# Substitutions in a nanobody against a LeuA allosteric domain protein

The target is a 2-isopropylmalate synthase LeuA allosteric (dimerisation) domain-containing protein from Bacillota.

Target sequence: MNVESMESYLKKIRSVQGCKVVLDDQENIEEIHIVSDLKRNPKQILRDIEAILISEFDVTIDYKKVSIAQIKSDVIQNDGDPRLKLKSLEFNNNDSNVEVRVVLEKSGQAYESSMSGVNTSSNINRILGNTVLRAVENHCEIEDVFVFEDARKVSLSNVEIMVVSISSRYNGREEVYTGSAKIGSDPREALARATMDAINRHILQLTN

Starting nanobody, numbered sequentially rather than by an antibody scheme: EVQLVESGGGLVQAGGSLRLSCVASGIDVELSYLAWYRQPPGNERDWVATIYLDTTRYADSVKGRFTVSRDNAKNTLYLQMNSLEPEDTATYYCWDRIFNIWGQGTLVTVSS

Predicted complex (target, then binder):
């Protein structure tokens, strides 16, 4: 009854693509699960959720009951490129933890990885970068070769660019690779693309 | 600040056992991608074992003799080493992949 109506209203929030409201035995909201694209900050989405629940349903909710998964799927460029491509990113957020899931694709075959950690802005970049690298390692059938070192946003006139550094340890050698990607609507997508940029040509050499 | 501190190393005779500990701060070992590496004298660091969530992996040279585990309540990573051989002599390090942080290491010496 009220669940379907709540879900209908919450789905109208900009960037929200799906939602699920879970009630307890007393028909109080126990959990709210949101799926969104990457275009809006989770805090902004949360504020919109709280406002709608108050205004339309006269319900106040503890924001700790809300989890927001931010997903971008179908990022594959259809140009016949044989390289690994970023297919999807997923961020499962709550107040204290984030889980990042990455799917890469090559020739119809998917390679995925997920990693979790404390939900701070400094940790998210490291978690995301290493999650991308772990998915690359799954494709290459290697273990613990690549690690994410650092990322910086660089402004060049009107262009914002994500720059990353990746280290590798392979056959007793340490190497450092760098990559970059223009920042569009979400720096996290740019970080993933920059990480792929840093290592894509070297992946081909490893997989021969 | 993320820190890893190893302990439990020492001198042991061949065939013996040791358990190494790695106490973590600034991370949650339950959610972390953690590994043990070792550096034999005069050699490069070699991978020994990895634990992430419910998955464990081992280098071929230690399979069946070493076991990696963790105690989430103590935020501690363990390496149980059995049937030790002189070739296991090395400084043992724990490593966190996300932060690329190493402990300072603990020396294990296996005598004949």
């Amino acid at each position: 009854m009220n669940v379907e109506s709540m879900e209908s209203y919450l789905k109208k929030i900009r960037s929200v693509q799906g939602c699920k409201v879970v009630l307890d035995d007393q028909e109080n909201i126990e959990e709210i699960h949101i799926v969104s694209d990457l275009k809006r900050n989770p805090k902004q989405i949360l504020r919109d959720i709280e406002a709608i629940l108050i205004s339309e349903f006269d319900v106040t909710i503890d924001y700790k009951k809300v989890s927001i998964a931010q997903i971008k799927s179908d990022v594959i460029q259809n140009d016949g490129d044989p390289r690994l491509k970023l297919k999807s990113l997923e961020f499962n957020n709550n107040d204290s933890n984030v889980e990042v899931r990455v799917v890469l694709e090559k020739s119809g075959q998917a390679y995925e990885s997920s990693m979790s950690g404390v939900n701070t802005s400094s940790n998210i970049n490291r978690i995301l970068g290493n999650t991308v690298l772990r998915a690359v390692e799954n494709h290459c059938e290697i273990e613990d070769v690549f690690v994410f070192e650092d990322a910086r946003k660089v402004s060049l006139s009107n262009v914002e660019i994500m720059v990353v550094s990746i280290s590798s340890r392979y056959n007793g050698r340490e190497e450092v690779y760098t990559g970059s990607a223009k920042i569009g609507s979400d720096p996290r997508e740019a970080l993933a693309r920059a990480t792929m940029d840093a290592i894509n040509r070297h992946i081909l050499q490893l997989t021969n | 600040e993320v820190q890893l501190v190893e302990s439990g190393g020492g001198l042991v005779q061949a065939g013996g056992s040791l358990r190494l500990s790695c106490v973590a701060s600034g991370i949650d070992v339950e959610l972390s991608y953690l590994a043990w590496y070792r550096q034999p004298p005069g050699n490069e660091r070699d991978w020994v074992a990895t634990i992430y969530l419910d998955t464990t992996r081992y280098a071929d040279s230690v399979k069946g003799r070493f076991t990696v585990s963790r105690d989430n309540a103590k935020n501690t990573l363990y390496l149980q080493m059995n049937s030790l051989e002189p070739e296991d002599t090395a400084t043992y390090y724990c490593w966190d992949r996300i932060f690329n942080i190493w402990g300072q290491g603990t020396l294990v010496t296996v005598s004949s």

All structures and effects on binding described here are computed predictions, not laboratory measurements.

(1) L53→R replaces a CDR2 leucine that has no steady contact with the target. The substitution is likely an improvement on the starting design and becomes the baseline. R53 forms a salt bridge with target E99 and a hydrogen bond to target S116, suggesting that its long, charged side chain reaches polar partners that leucine cannot use. Elsewhere, binder R97 gains packing against target M115, while binder I98 loses packing against target N130.

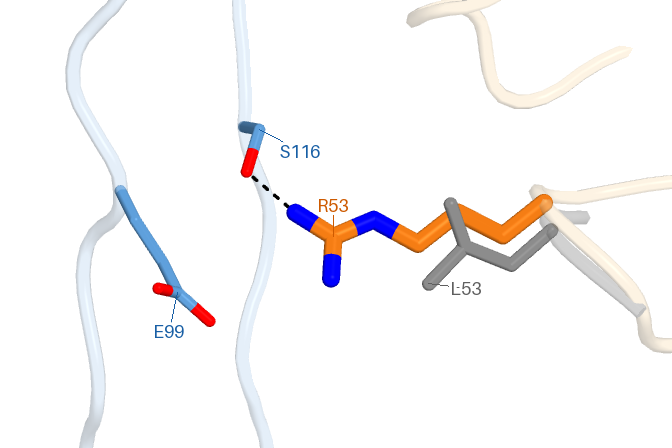
L53→R beside target E99 and S116, with the old side chain gray, the new one orange and target residues blue. Dashes in these pictures mark polar contacts in a single prediction; the text counts only contacts that most of the models share.

(2) N100→D alters a CDR3 asparagine that rests against target V147 and hydrogen-bonds to target E149. Following this substitution, the target is predicted to be bound far worse than by the baseline, so N100 stays. No reliable pose emerges, but a negative charge beside E149 would plausibly be repelled.

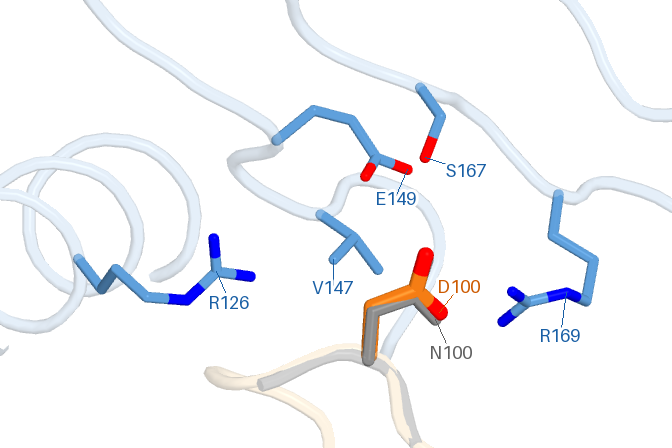
N100→D laid onto the baseline pose, near target V147, E149 and R169.

(3) Y33→F removes the hydroxyl from a CDR1 tyrosine that lies against target M115, R134 and D144 and hydrogen-bonds to D144. This mutant is expected to bind more weakly than the baseline and is dropped. Its placement is uncertain. Because phenylalanine keeps the ring, the missing hydroxyl is the likely cause.

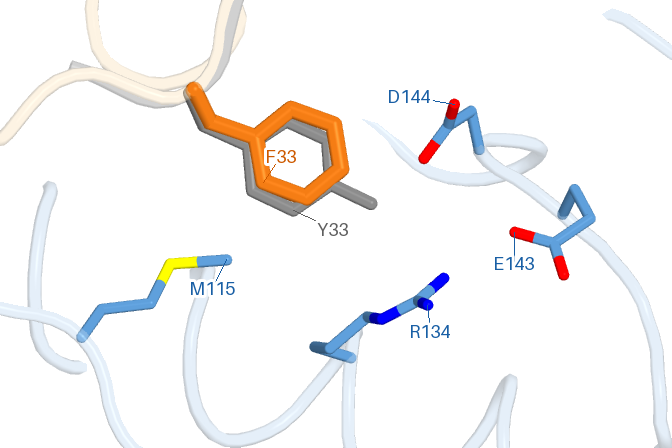
Y33→F with target M115, R134, E143 and D144.

(4) Y33→H puts a smaller, polar ring in place of the same tyrosine, next to target M115, R134 and D144. It is likely a setback and is not kept. The complex cannot be modelled with confidence. Histidine can donate a hydrogen bond, but may be too short to reach D144 as tyrosine does.

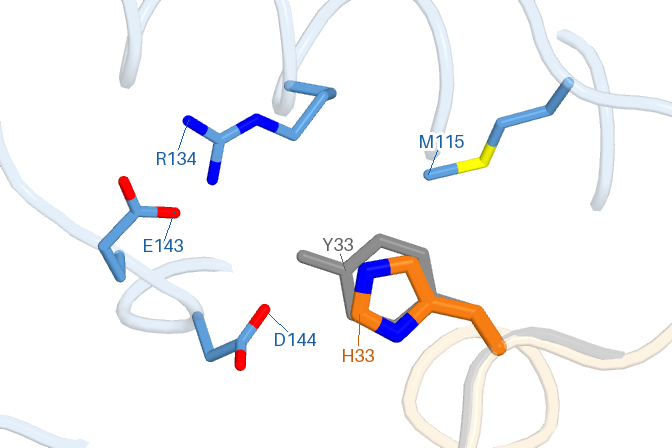
Y33→H laid onto the baseline pose, near target M115, R134 and D144.

(5) R97→L replaces a CDR3 arginine that forms salt bridges with target E137 and D144, hydrogen-bonds to the target F146 backbone, and touches target M115 and the like-charged R134. With leucine here, the target is predicted to be bound worse than by the baseline, which stands. No dependable pose is found. Leucine can supply none of those polar interactions, which probably outweighs any relief of repulsion from R134.

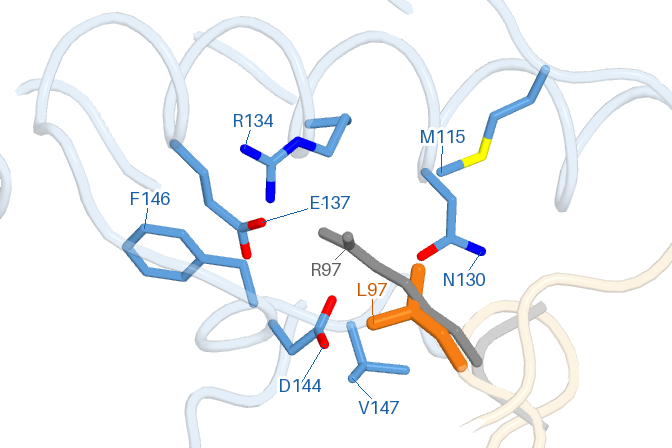
R97→L laid onto the baseline pose, near target R134, E137, D144 and F146.

(6) Y33→S exchanges the tyrosine contacting target M115, R134 and D144 for a short side chain that also bears a hydroxyl. The mutant is computed to bind more weakly than the baseline and is set aside. It docks differently, with the S33 backbone hydrogen-bonded to target Y170. A hydroxyl without the ring's reach and bulk appears insufficient to hold the original arrangement.

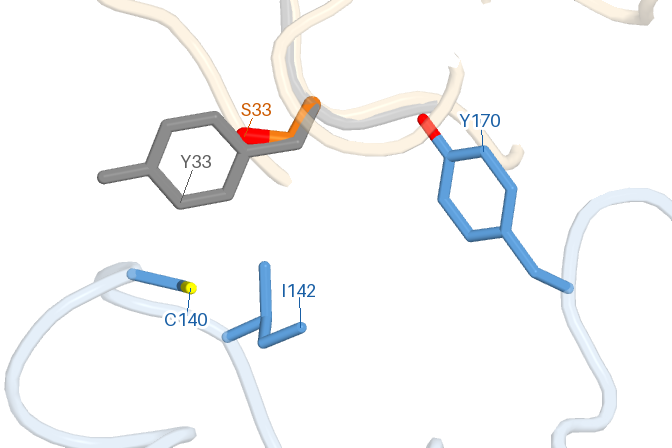
Y33→S with the earlier binder laid onto the mutant's pose, near target C140, I142 and Y170.

(7) R97→T places a short, neutral residue where arginine bridges to target E137 and D144. This is likely a large setback, and R97 is retained. The mutant has no well-defined pose. Threonine is polar, but presumably lacks both the length and the charge to engage the acidic pair.

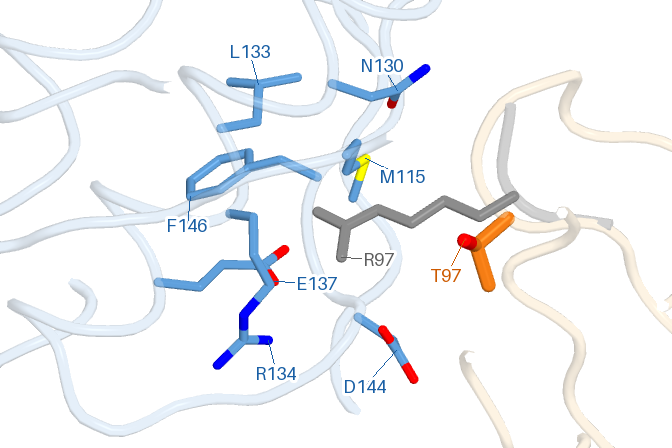
R97→T laid onto the baseline pose, near target E137, D144 and F146.

(8) R57→Q neutralises a CDR2 arginine that forms salt bridges with target E143 and D144 and sits near target R134. Following the substitution, predicted binding is worse than for the baseline, which is unchanged. New contacts cannot be assigned reliably. Attraction to the acidic loop seems to be worth more than avoiding the like charge of R134.

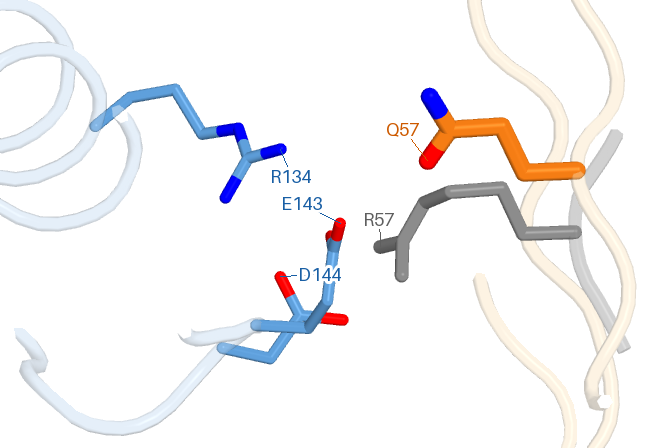
R57→Q with target R134, E143 and D144.

(9) R97→E reverses the charge of the residue paired with target E137 and D144. This mutant is predicted to bind far more weakly than the baseline and is discarded. Its position on the target is unresolved. Glutamate could in principle attract target R134, but repulsion from the two carboxylates probably dominates.

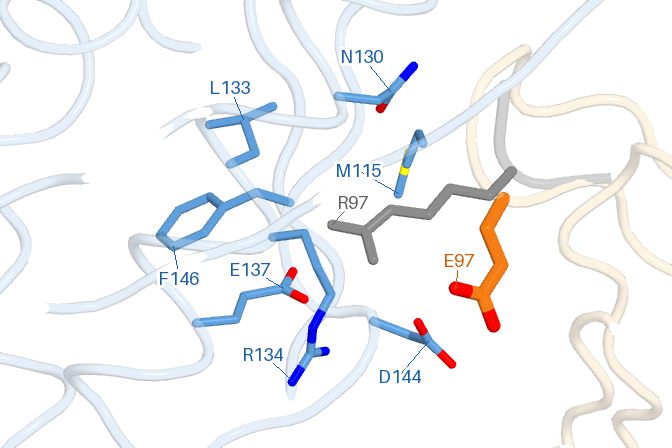
R97→E laid onto the baseline pose, near target R134, E137 and D144.

(10) R97→K keeps the positive charge but changes the group that meets target E137, D144 and the F146 backbone. It is likely a setback, so arginine remains. Again, no trustworthy pose results. Charge alone appears insufficient, perhaps because arginine's broad guanidinium group spans several acceptors more readily than lysine's single amine.

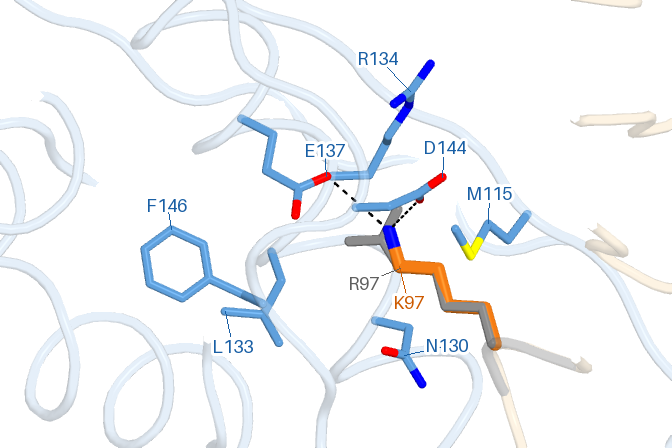
R97→K with target E137, D144 and F146.

(11) Y52→N shrinks a CDR2 tyrosine that leans on target M115 and hydrogen-bonds to the target S116 backbone. Following this substitution, the target is predicted to be bound far better than by the baseline, and N52 is carried forward with R53. Asparagine hydrogen-bonds to the target S114 backbone. Binder L31, R53 and R97 gain packing against target N97, E99 and N130, respectively, while hydrogen bonds from the binder I98 backbone to target R126 and from binder N100 to target E149 disappear. The smaller side chain may let neighbouring loops settle closer to the target's strands.

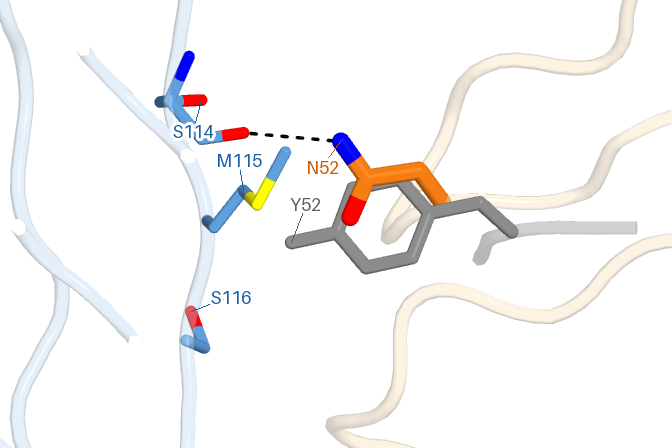
Y52→N with target S114, M115 and S116.

(12) Y33→N makes the same exchange at the CDR1 tyrosine, which still contacts target M115, R134 and D144. The mutant is expected to bind far more weakly than the new baseline and is not adopted. It cannot be placed with confidence. A short amide probably cannot reproduce the ring's packing while also reaching D144.

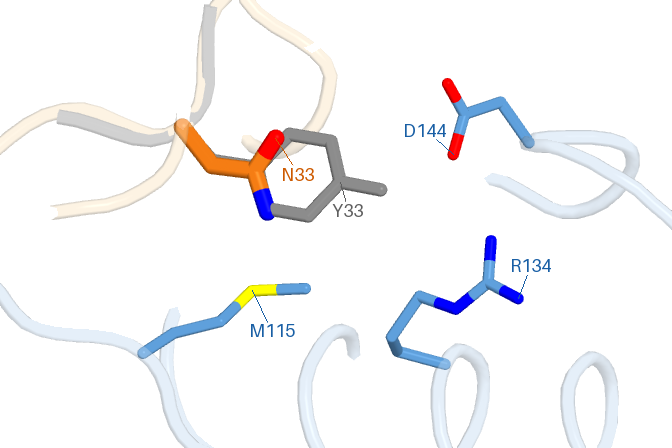
Y33→N laid onto the baseline pose, near target M115, R134 and D144.

(13) F99→L swaps a CDR3 phenylalanine lying against target R126 for a smaller, aliphatic residue. This is likely a setback, and F99 stays. The binder adopts another pose, in which L99 touches target Y170 and R173. An aromatic face suits packing against arginine, so its loss may loosen the original placement.

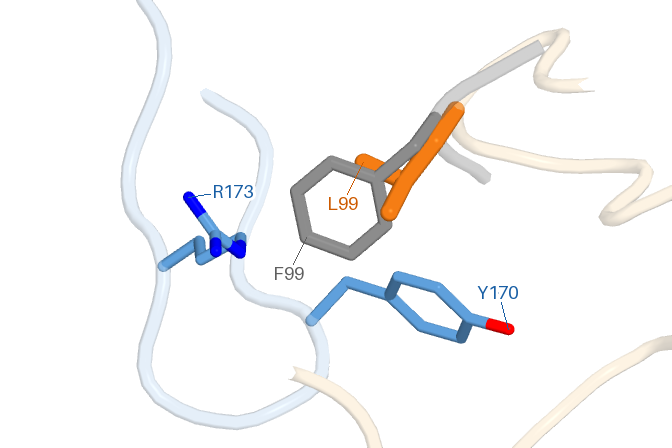
F99→L with the earlier binder laid onto the mutant's pose, near target Y170 and R173.

(14) R57→K conserves the charge of the arginine paired with target E143 and D144. With lysine, the target is predicted to be bound worse than by the baseline, so R57 is kept. K57 retains the salt bridge to E143 and stays near target R134, but loses the bridge to D144. Its smaller charged group may engage this loop less effectively.

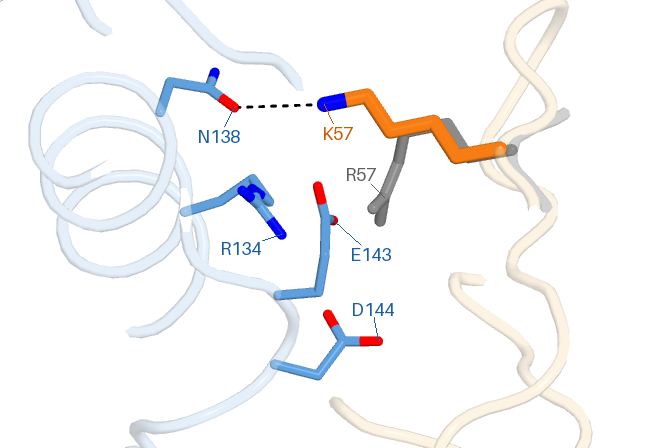
R57→K with target R134, N138, E143 and D144.

(15) S32→H enlarges a CDR1 serine that makes no consistent target contact. This mutant is predicted to bind more strongly than the baseline and replaces it. H32 only grazes target S116 and G117, so its own contacts do not explain the gain. The effect may be indirect: binder Y33 and R53 gain hydrogen bonds to target R134 and S114, respectively, and binder framework Y37 now packs against target D144. Binder I98 loses its packing against target R126 and N130.

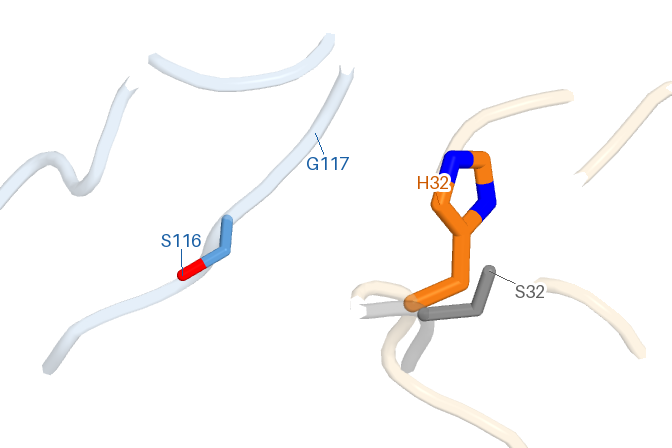
S32→H with target S116 and G117.

The best design is S32→H + Y52→N + L53→R, which has a confidently modelled interface and is predicted to bind far better than the starting nanobody.

Final sequence: EVQLVESGGGLVQAGGSLRLSCVASGIDVELHYLAWYRQPPGNERDWVATINRDTTRYADSVKGRFTVSRDNAKNTLYLQMNSLEPEDTATYYCWDRIFNIWGQGTLVTVSS

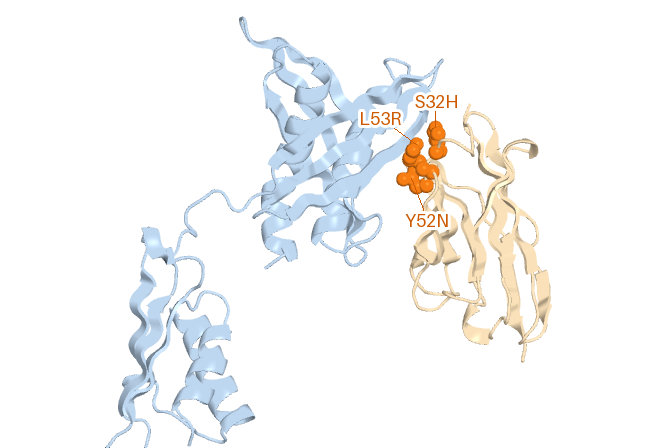
The final complex, with the target pale blue, the binder pale orange and side chains that differ from the start as orange spheres.

The predictions favor a binder that meets the target's acidic E137, E143 and D144 with tyrosine at position 33 and arginines at 57 and 97. Position 33 appears to need both ring and hydroxyl, and lysine matches neither arginine. In the final design R57 bridges only to E143, so its advantage may go beyond a bridge to D144. Along the target's strands, the favored binder residues are a compact asparagine at 52 for the S114 backbone and an arginine at 53 for E99, S114 and S116, with histidine at 32 perhaps helping indirectly.

An aromatic residue is preferred at binder position 99, against target R126, and a neutral one at 100, against target V147. Binder L31, Y37, W47, W95 and I98 add packing, though no mutant tests them. The predictions disfavor replacing binder Y33, R57, R97 or F99, and weigh most heavily against an acid at 97 or 100, threonine at 97 and asparagine at 33.